# Reading a nanobody's interface with a UPF0033 protein

The surface this nanobody covers consists of two helical stretches and a short loop on a UPF0033 domain-containing protein from Bacillota. Hydrophobic side chains lie there alongside polar and charged ones.

The target's sequence: MREVDVRGLSCPEPVMIVSEEIKKGDEILVLSNEAHSMKNIVRFCKSNNRTAEVKEVGNEYEIRIK

The starting nanobody: QVQLQESGGGLVQAGGSLRLSCAASGTISSINLAGWYRQAPGKERELVAGIDSGGPANYADSVKGRFTISRDNAKNTVYLQMNSLKPEDTAVYYCAVLAKDISRGEFEPFYWGQGTQVTVSS

Computed backbone of the complex, before any changes:
């Protein structure tokens, strides 16, 4: 599964990167370290008919986008 | 379709101020996330400021304390107030917005403006 690391990036960069990466159509794992970025990515996925599954790992988030 | 119209650029003396606007029109229902980017000749495009619907604004270190991003949701417009301008702020400024587009159903893509030139003379 392809990893997309958006940790340390500021709005709107995390969502912009994810929006480009999901165009490839494959399943991706997004690494995020901020709740605001994670929530924005989840909302983006919902608006774009993609499933996002969030898992908290330590103080960070893993977002599996199908 | 959604269109972005940037305005407010121009020539200004160092220490001066400009206010950039990015108005979204067309089949837009709402703006979610927004950012201002800039690109000087021969340099990479860089994020200057970002804002979402619920979180605080963020800024590049080079503009903190001088620039303010804001938004008017009723007008579907994003602003960049630029104070204490320096010659190194000279660049083409672009807005980027994540916007809900009625013509695309639930789809919410990013849109980019065409850019507005800001030139700061010493």
């Amino acid at each position: 599964m392809r990893e997309v690391d958006v940790r340390g990036l500021s709005c709107p960069e995390p969502v912009m990167i994810v929006s480009e990466e999901i165009k490839k159509g494959d399943e991706i794992l997004v690494l995020s370290n901020e709740a605001h970025s994670m929530k924005n990515i989840v909302r983006f996925c919902k608006s774009n008919n993609r499933t996002a599954e969030v898992k908290e790992v330590g103080n960070e988030y893993e977002i599996r986008i199908k | 379709q959604v269109q972005l119209q940037e305005s407010g650029g121009g020539l200004v003396q160092a220490g001066g101020s400009l206010r950039l606007s990015c108005a979204a029109s067309g089949t837009i229902s709402s703006i979610n996330l927004a950012g201002w980017y800039r690109q000087a000749p021969g340099k990479e495009r860089e994020l200057v400021a970002g804002i979402d619907s619920g979180g605080p604004a963020n800024y590049a270190d080079s503009v903190k304390g001088r620039f303010t991003i804001s938004r008017d949701n009723a007008k579907n417009t994003v602003y960049l107030q630029m104070n204490s301008l320096k010659p190194e702020d000279t660049a083409v400024y672009y807005c980027a917005v994540l916007a809900k587009d009625i013509s695309r159903g639930e789809f919410e893509p990013f849109y980019w403006g065409q850019g507005t030139q800001v030139t700061v003379s010493s």

Every structure and binding outcome here is a computational estimate, and none has been measured. Numbering runs sequentially along each chain, not by an antibody scheme. Each mutant is built on the best design so far, called the parent, and its changes are kept only if it improves on that parent.

## CDR1 and the hydrophobic patch

With L33F and G55H, would you call the nanobody a stronger or weaker binder? Much weaker, by prediction. In the parent, CDR1's Leu33 rests against target Cys11, Pro12, Val15 and Asn40, while CDR2's Gly55 grazes target His36. The mutant cannot be placed reliably on the target. Both changes add bulk, so crowding at either site is plausible.

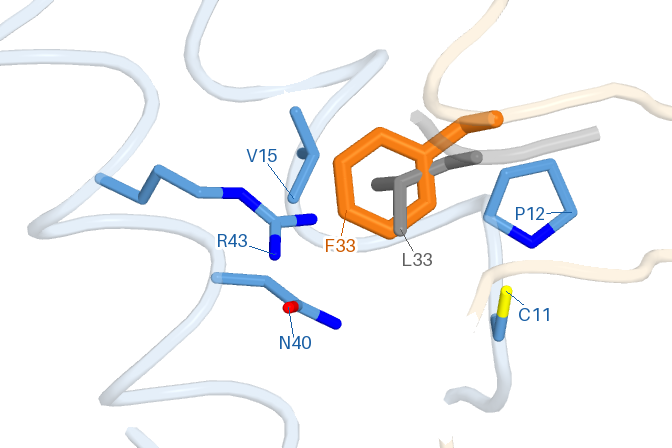
L33F beside target Cys11, Pro12, Val15 and Asn40, with the old side chain gray, the new one orange and target residues blue. Each close-up shows one of several predicted models, with close polar atoms joined by dashes; the discussion ignores those that don't recur across predictions.

Do L33E, S103G and P109V improve or worsen binding? They greatly improve predicted binding, and this mutant becomes the parent. Binder Glu33 keeps leucine's contacts except for target Pro12, while CDR3 positions 103 and 109 make no steady contact before or after.

Elsewhere, binder Glu108 gains a salt bridge to target Arg43 and packing against Phe44, and binder Leu47 reaches target Glu13. Binder Asn32 loses its hydrogen bond to Arg43. CDR3 may be settling differently, but no single change can claim the gain.

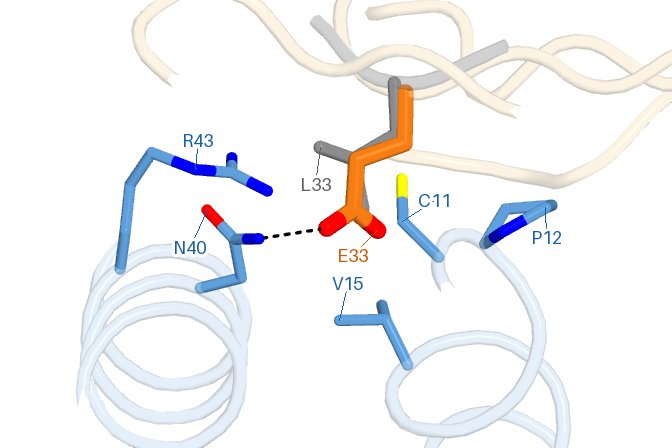
L33E among target Cys11, Pro12, Val15, Asn40 and Arg43.

Suppose N32S, G35K and F110D are present: is this a poorer binder? Yes, a far poorer one in the model, with no dependable bound arrangement. The parent's Asn32 lies against target Arg43, its Gly35 just reaches Pro12, and its Phe110 in CDR3 covers Pro12, Val15 and Met16. Bringing two charges to this hydrophobic patch probably carries a heavy cost in shedding water.

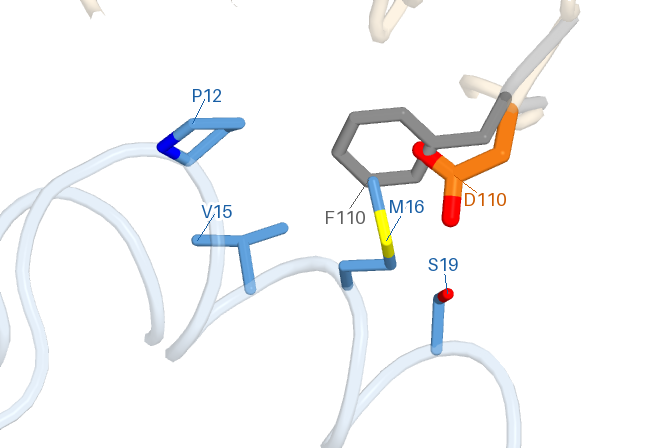
F110D laid onto the parent's pose, with target Pro12, Val15, Met16 and Ser19.

## CDR2 at the target's loop and Asn40

How does the mutant with N58Y and K100H compare with the parent in affinity? It is predicted to fall short. Binder Asn58 hydrogen-bonds to the backbone of target Cys11 and touches Ser10; tyrosine keeps only the Ser10 contact. Binder Leu47 also loses touch with Ser10, while position 100 skims target Ser47 either way. The missing hydrogen bond is a likely contributor.

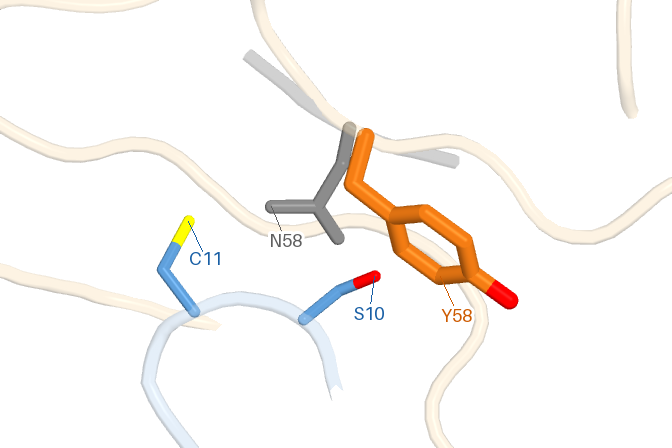
N58Y next to target Ser10 and Cys11.

Does the mutant carrying D52Y and F110I bind less well than the parent? Yes, far less well, as computed. Binder Tyr52 leans on target Cys11, His36 and Asn40 but lacks aspartate's hydrogen bond to Asn40. Binder Ile110 meets target Met16 and Ser19, leaving Pro12 and Val15, which the broader ring reaches. Binder Leu47, Phe107 and Glu108 also lose packing, suggesting a disturbance across the interface.

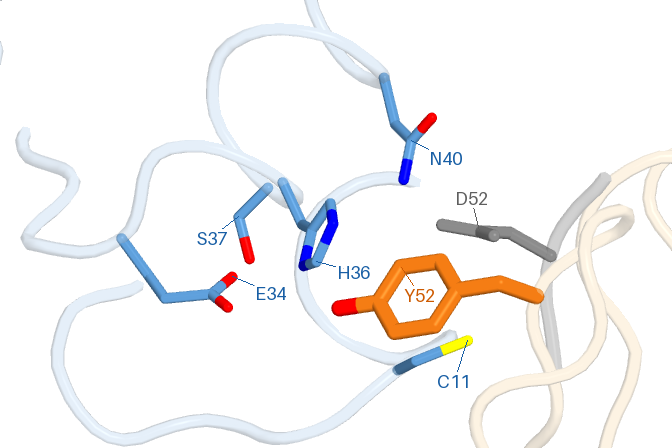
D52Y with target Cys11, His36 and Asn40.

## Around the helix bearing Arg43

What would you expect from K100R and F107A? Expect stronger binding, according to the model; both changes pass into the new parent. Binder Phe107 lies against target Asn48 and Asn49, whereas alanine only brushes Ser47 and Asn48. Binder position 100 goes from grazing Ser47 to holding a positive charge near target Arg43, normally an unfavorable pairing. These contacts do not explain the gain.

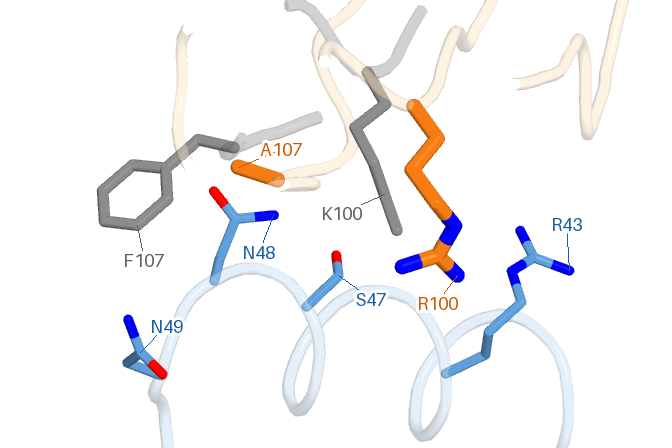
F107A and K100R near target Arg43, Ser47, Asn48 and Asn49.

If S53I and A57T are made, is the result stronger or weaker? Neither; predicted binding is comparable. Binder Ile53 rests on target Arg43, which serine hardly reaches, and position 57 stays without a steady partner. The added contact brings no evident benefit.

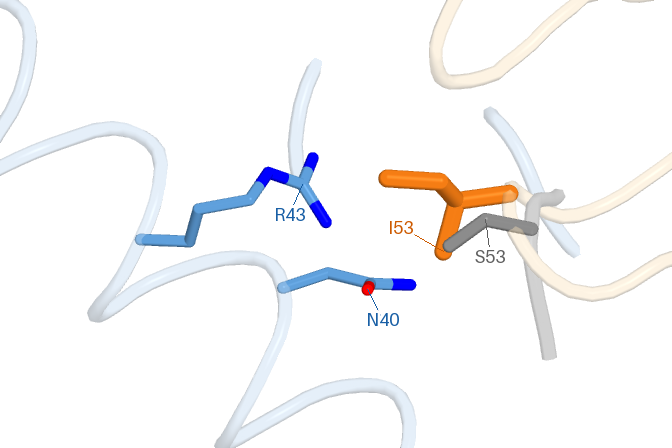
S53I beside target Asn40 and Arg43.

Can you tell whether L98V and R100E help or hurt? Neither; the pair looks neutral in the prediction. Binder Val98 keeps leucine's contacts with target Val15 and Phe44. Glu100 removes the like charge near target Arg43 but finds no partner. Meanwhile, binder Tyr37 loses its hydrogen bond and packing with target Glu13, and binder Glu33 trades Cys11 for Pro12. Gains and losses may cancel.

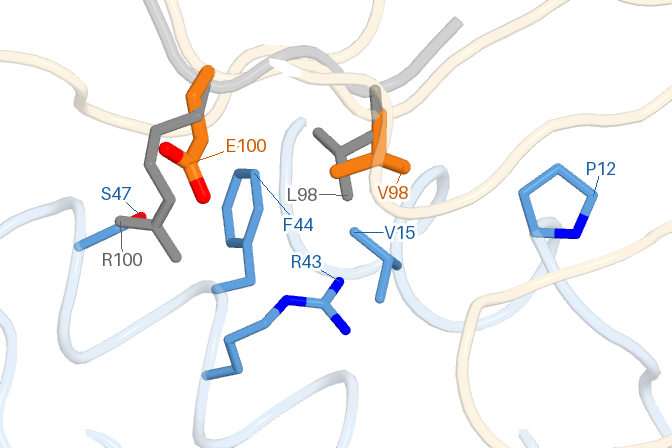
L98V and R100E with target Val15, Arg43, Phe44 and Ser47.

## Facing Cys11 and Pro12

Would G35K together with N58D make a poorer binder? Yes, a much poorer one is predicted, and its position on the target is uncertain. Binder Gly35 sits at the edge of target Pro12, where lysine may not fit. Aspartate at binder position 58 also lacks the amide of Asn58, the residue that bonds to the backbone of target Cys11.

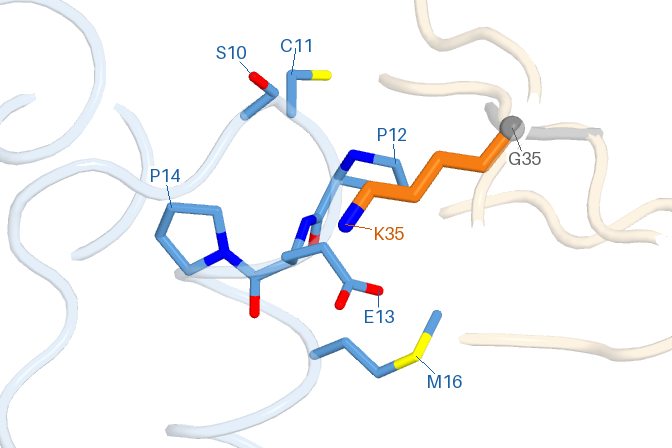
G35K laid onto the parent's pose, near target Cys11, Pro12 and Glu13.

Where do I51T and D52R leave affinity relative to the parent? Computed affinity is lower. Binder position 51 only skims target Cys11 in both. Arg52 touches target Cys11 and His36 but gives up the hydrogen bond to Asn40. Binder Glu33 now bonds to Asn40 and touches Pro12, yet loses Val15 and the salt bridge to Arg43 that it has in the current parent. Binder Tyr37 loses target Met16. The rearrangement apparently fails to repay these losses.

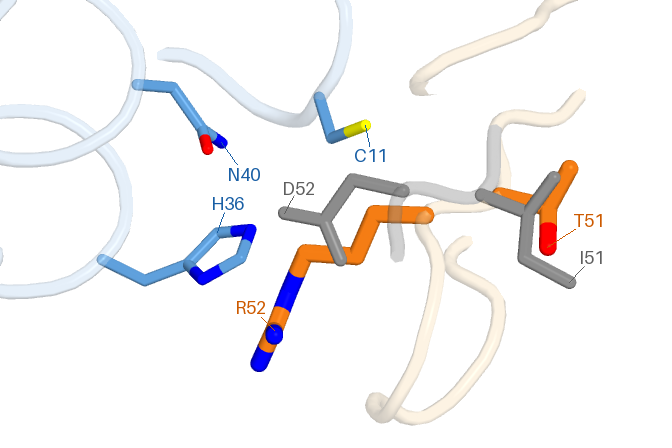
D52R and I51T with target Cys11, His36 and Asn40.

## Across the loop and both helices

Does a mutant with G35D, N58D and E108G bind less well? Yes, far less well by prediction, and no trustworthy complex emerges. The parent's Glu108 lies along target Arg43, Phe44 and Ser47, with a salt bridge to Arg43 and backbone hydrogen bonds to Ser47 and Asn48. Glycine removes that side chain, while the two aspartates bring charge toward target Cys11 and Pro12. Any of the three could be responsible.

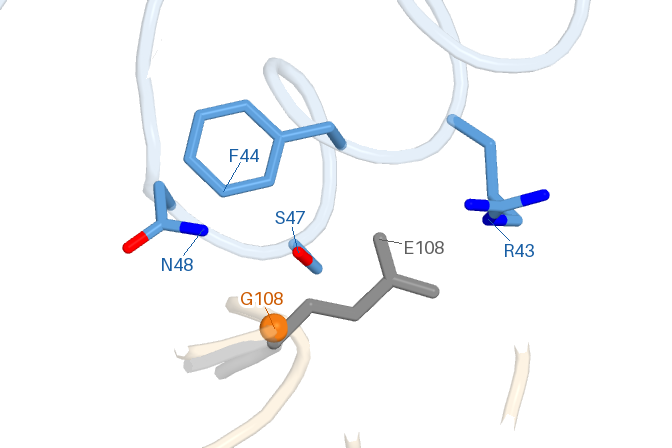
E108G laid onto the parent's pose, with target Arg43, Phe44, Ser47 and Asn48.

What should happen with G50R and L98V? Expect much weaker binding, as the model finds no convincing placement. Binder Val98 keeps its contacts with target Val15 and Phe44 in an earlier, neutral mutant, so suspicion falls on Arg50. The glycine it replaces just meets target Cys11 and Pro12, probably leaving little room for a long, charged side chain.

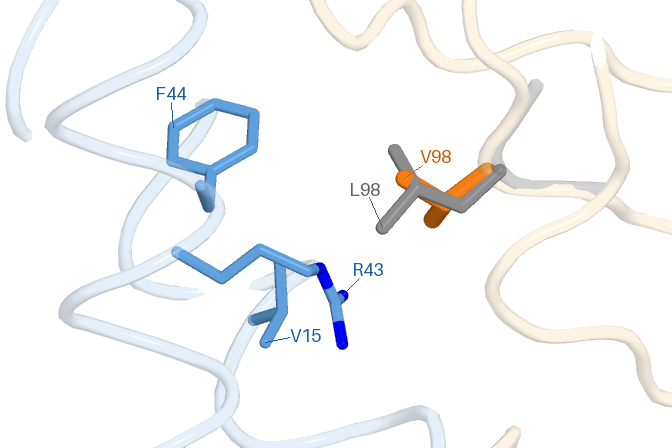
L98V laid onto the parent's pose, with target Val15, Arg43 and Phe44.

Given I51L and E106Q, would you call the binder stronger or weaker? Neither; it is modelled as much the same. Binder positions 51 and 106 still only graze target Cys11 and Ser47, respectively, and binder Glu33 swaps Cys11 for Pro12. Conservative changes at such marginal contacts seem to be tolerated.

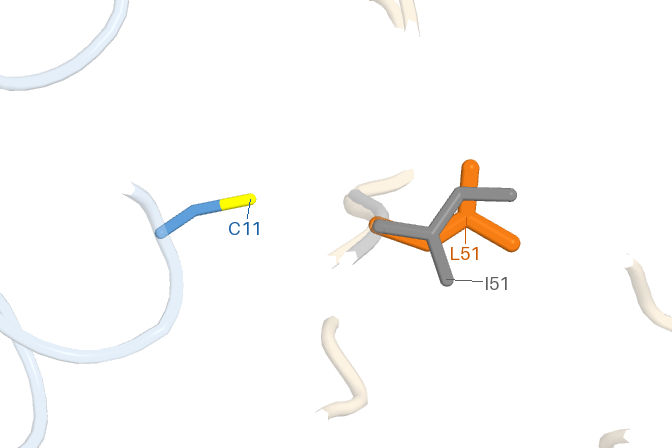
I51L beside target Cys11.

Do I28V, E33D and F110L improve binding or worsen it? They worsen predicted binding greatly. Binder position 28 has no steady contact either way. The shorter Asp33 keeps target Val15 and the Arg43 salt bridge but loses Cys11 and Asn40. Leu110 touches target Met16 and Glu20, giving up Pro12, Val15 and Ser19. Although binder Ala96 gains Met16, binder Tyr37, Asn58 and Glu108 each lose an interaction. Preserving charge and hydrophobicity appears insufficient when reach and shape change.

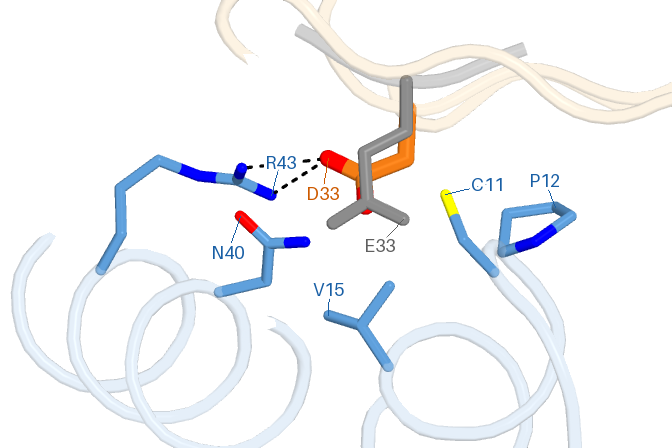
E33D among target Cys11, Val15, Asn40 and Arg43.

Suppose the nanobody carries L98Q, E108L and F110E: does it become a poorer binder? Yes, far poorer in the prediction, with no settled binding geometry. Binder positions 98 and 110 turn polar where the parent covers target Pro12, Val15, Met16 and Phe44, and Leu108 cannot form a salt bridge with target Arg43. Each change plausibly mismatches the surface it faces.

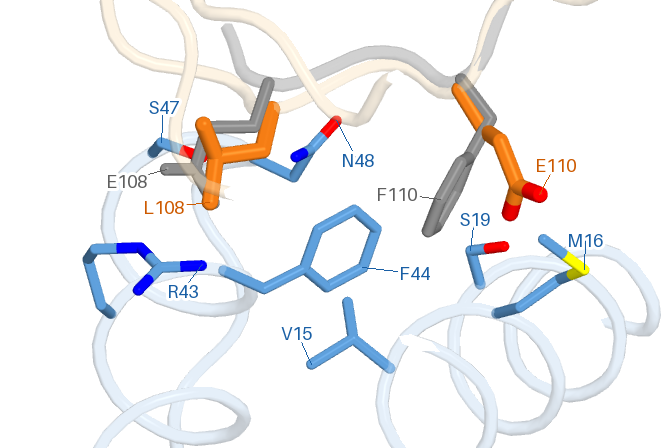
E108L and F110E laid onto the parent's pose, with target Val15, Met16, Arg43 and Phe44.

How does the mutant with A34I and A107H measure up to the parent? Its predicted binding falls far short. The parent's Ala34 lightly touches target Pro12, and its Ala107 brushes Ser47 and Asn48. With no reliable complex for the mutant, contacts cannot explain the drop. Earlier parents accommodate phenylalanine at 107, so bulk at 34 may be the greater problem.

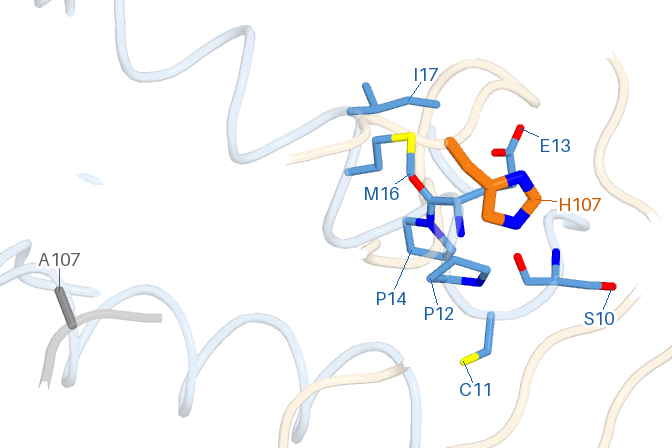
A107H laid onto the parent's pose, with target residues including Pro12, Glu13 and Met16.

What would you expect if A34V, D52A and S53E are applied? Expect weaker binding, going by the model. Binder Ala52 still touches target Cys11 but loses the hydrogen bond to Asn40. Val34 only skims target Cys11 and Pro12, and Glu53 grazes Asn40 in place of Arg43. Binder Leu47 and Leu98 lose target Glu13 and Val15, respectively. Every mutant replacing Asp52 fares worse, which suggests that its bond matters, though none changes it alone.

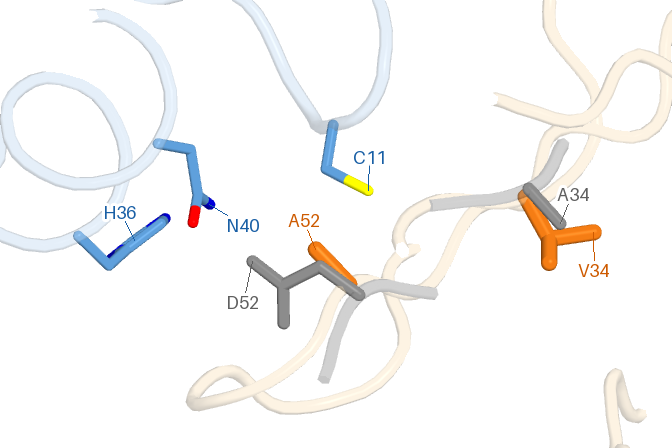
D52A and A34V with target Cys11, His36 and Asn40.

## The whole interface

The best design carries L33E, K100R, S103G, F107A and P109V, and is predicted to bind far better than the starting nanobody, with a confidently modelled interface.

Its sequence: QVQLQESGGGLVQAGGSLRLSCAASGTISSINEAGWYRQAPGKERELVAGIDSGGPANYADSVKGRFTISRDNAKNTVYLQMNSLKPEDTAVYYCAVLARDIGRGEAEVFYWGQGTQVTVSS

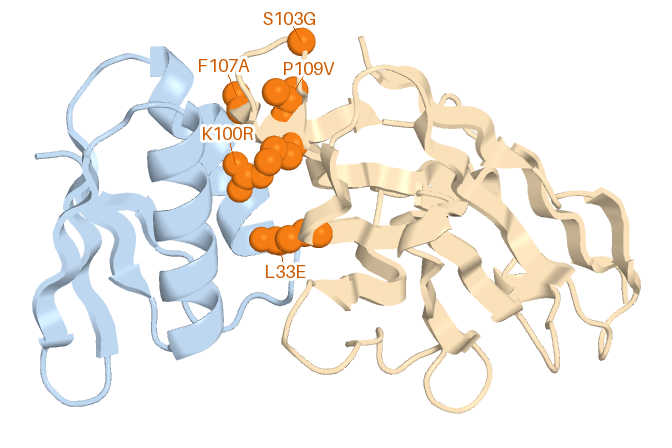
The final complex, with the target pale blue, the binder pale orange and side chains that differ from the start as orange spheres.

Because changes always come in groups, preferences at single positions are inferences. The predictions favor a binder that covers target Pro12, Val15, Met16 and Phe44 with hydrophobic side chains: phenylalanine at 110 and leucine or valine at 98, supported by framework Tyr37, Leu47 and Trp112. Around that patch, they favor glutamates at binder positions 33 and 108 to pair with target Arg43, Asp52 to bond with target Asn40, and Asn58 to bond with the backbone of target Cys11.

They argue against bulk at binder Ala34, Gly35 and Gly50, against charge facing the hydrophobic patch, and against trading hydrogen bonds for larger side chains. Binder positions 51, 53, 57, 100 and 106 appear to leave more room for variation.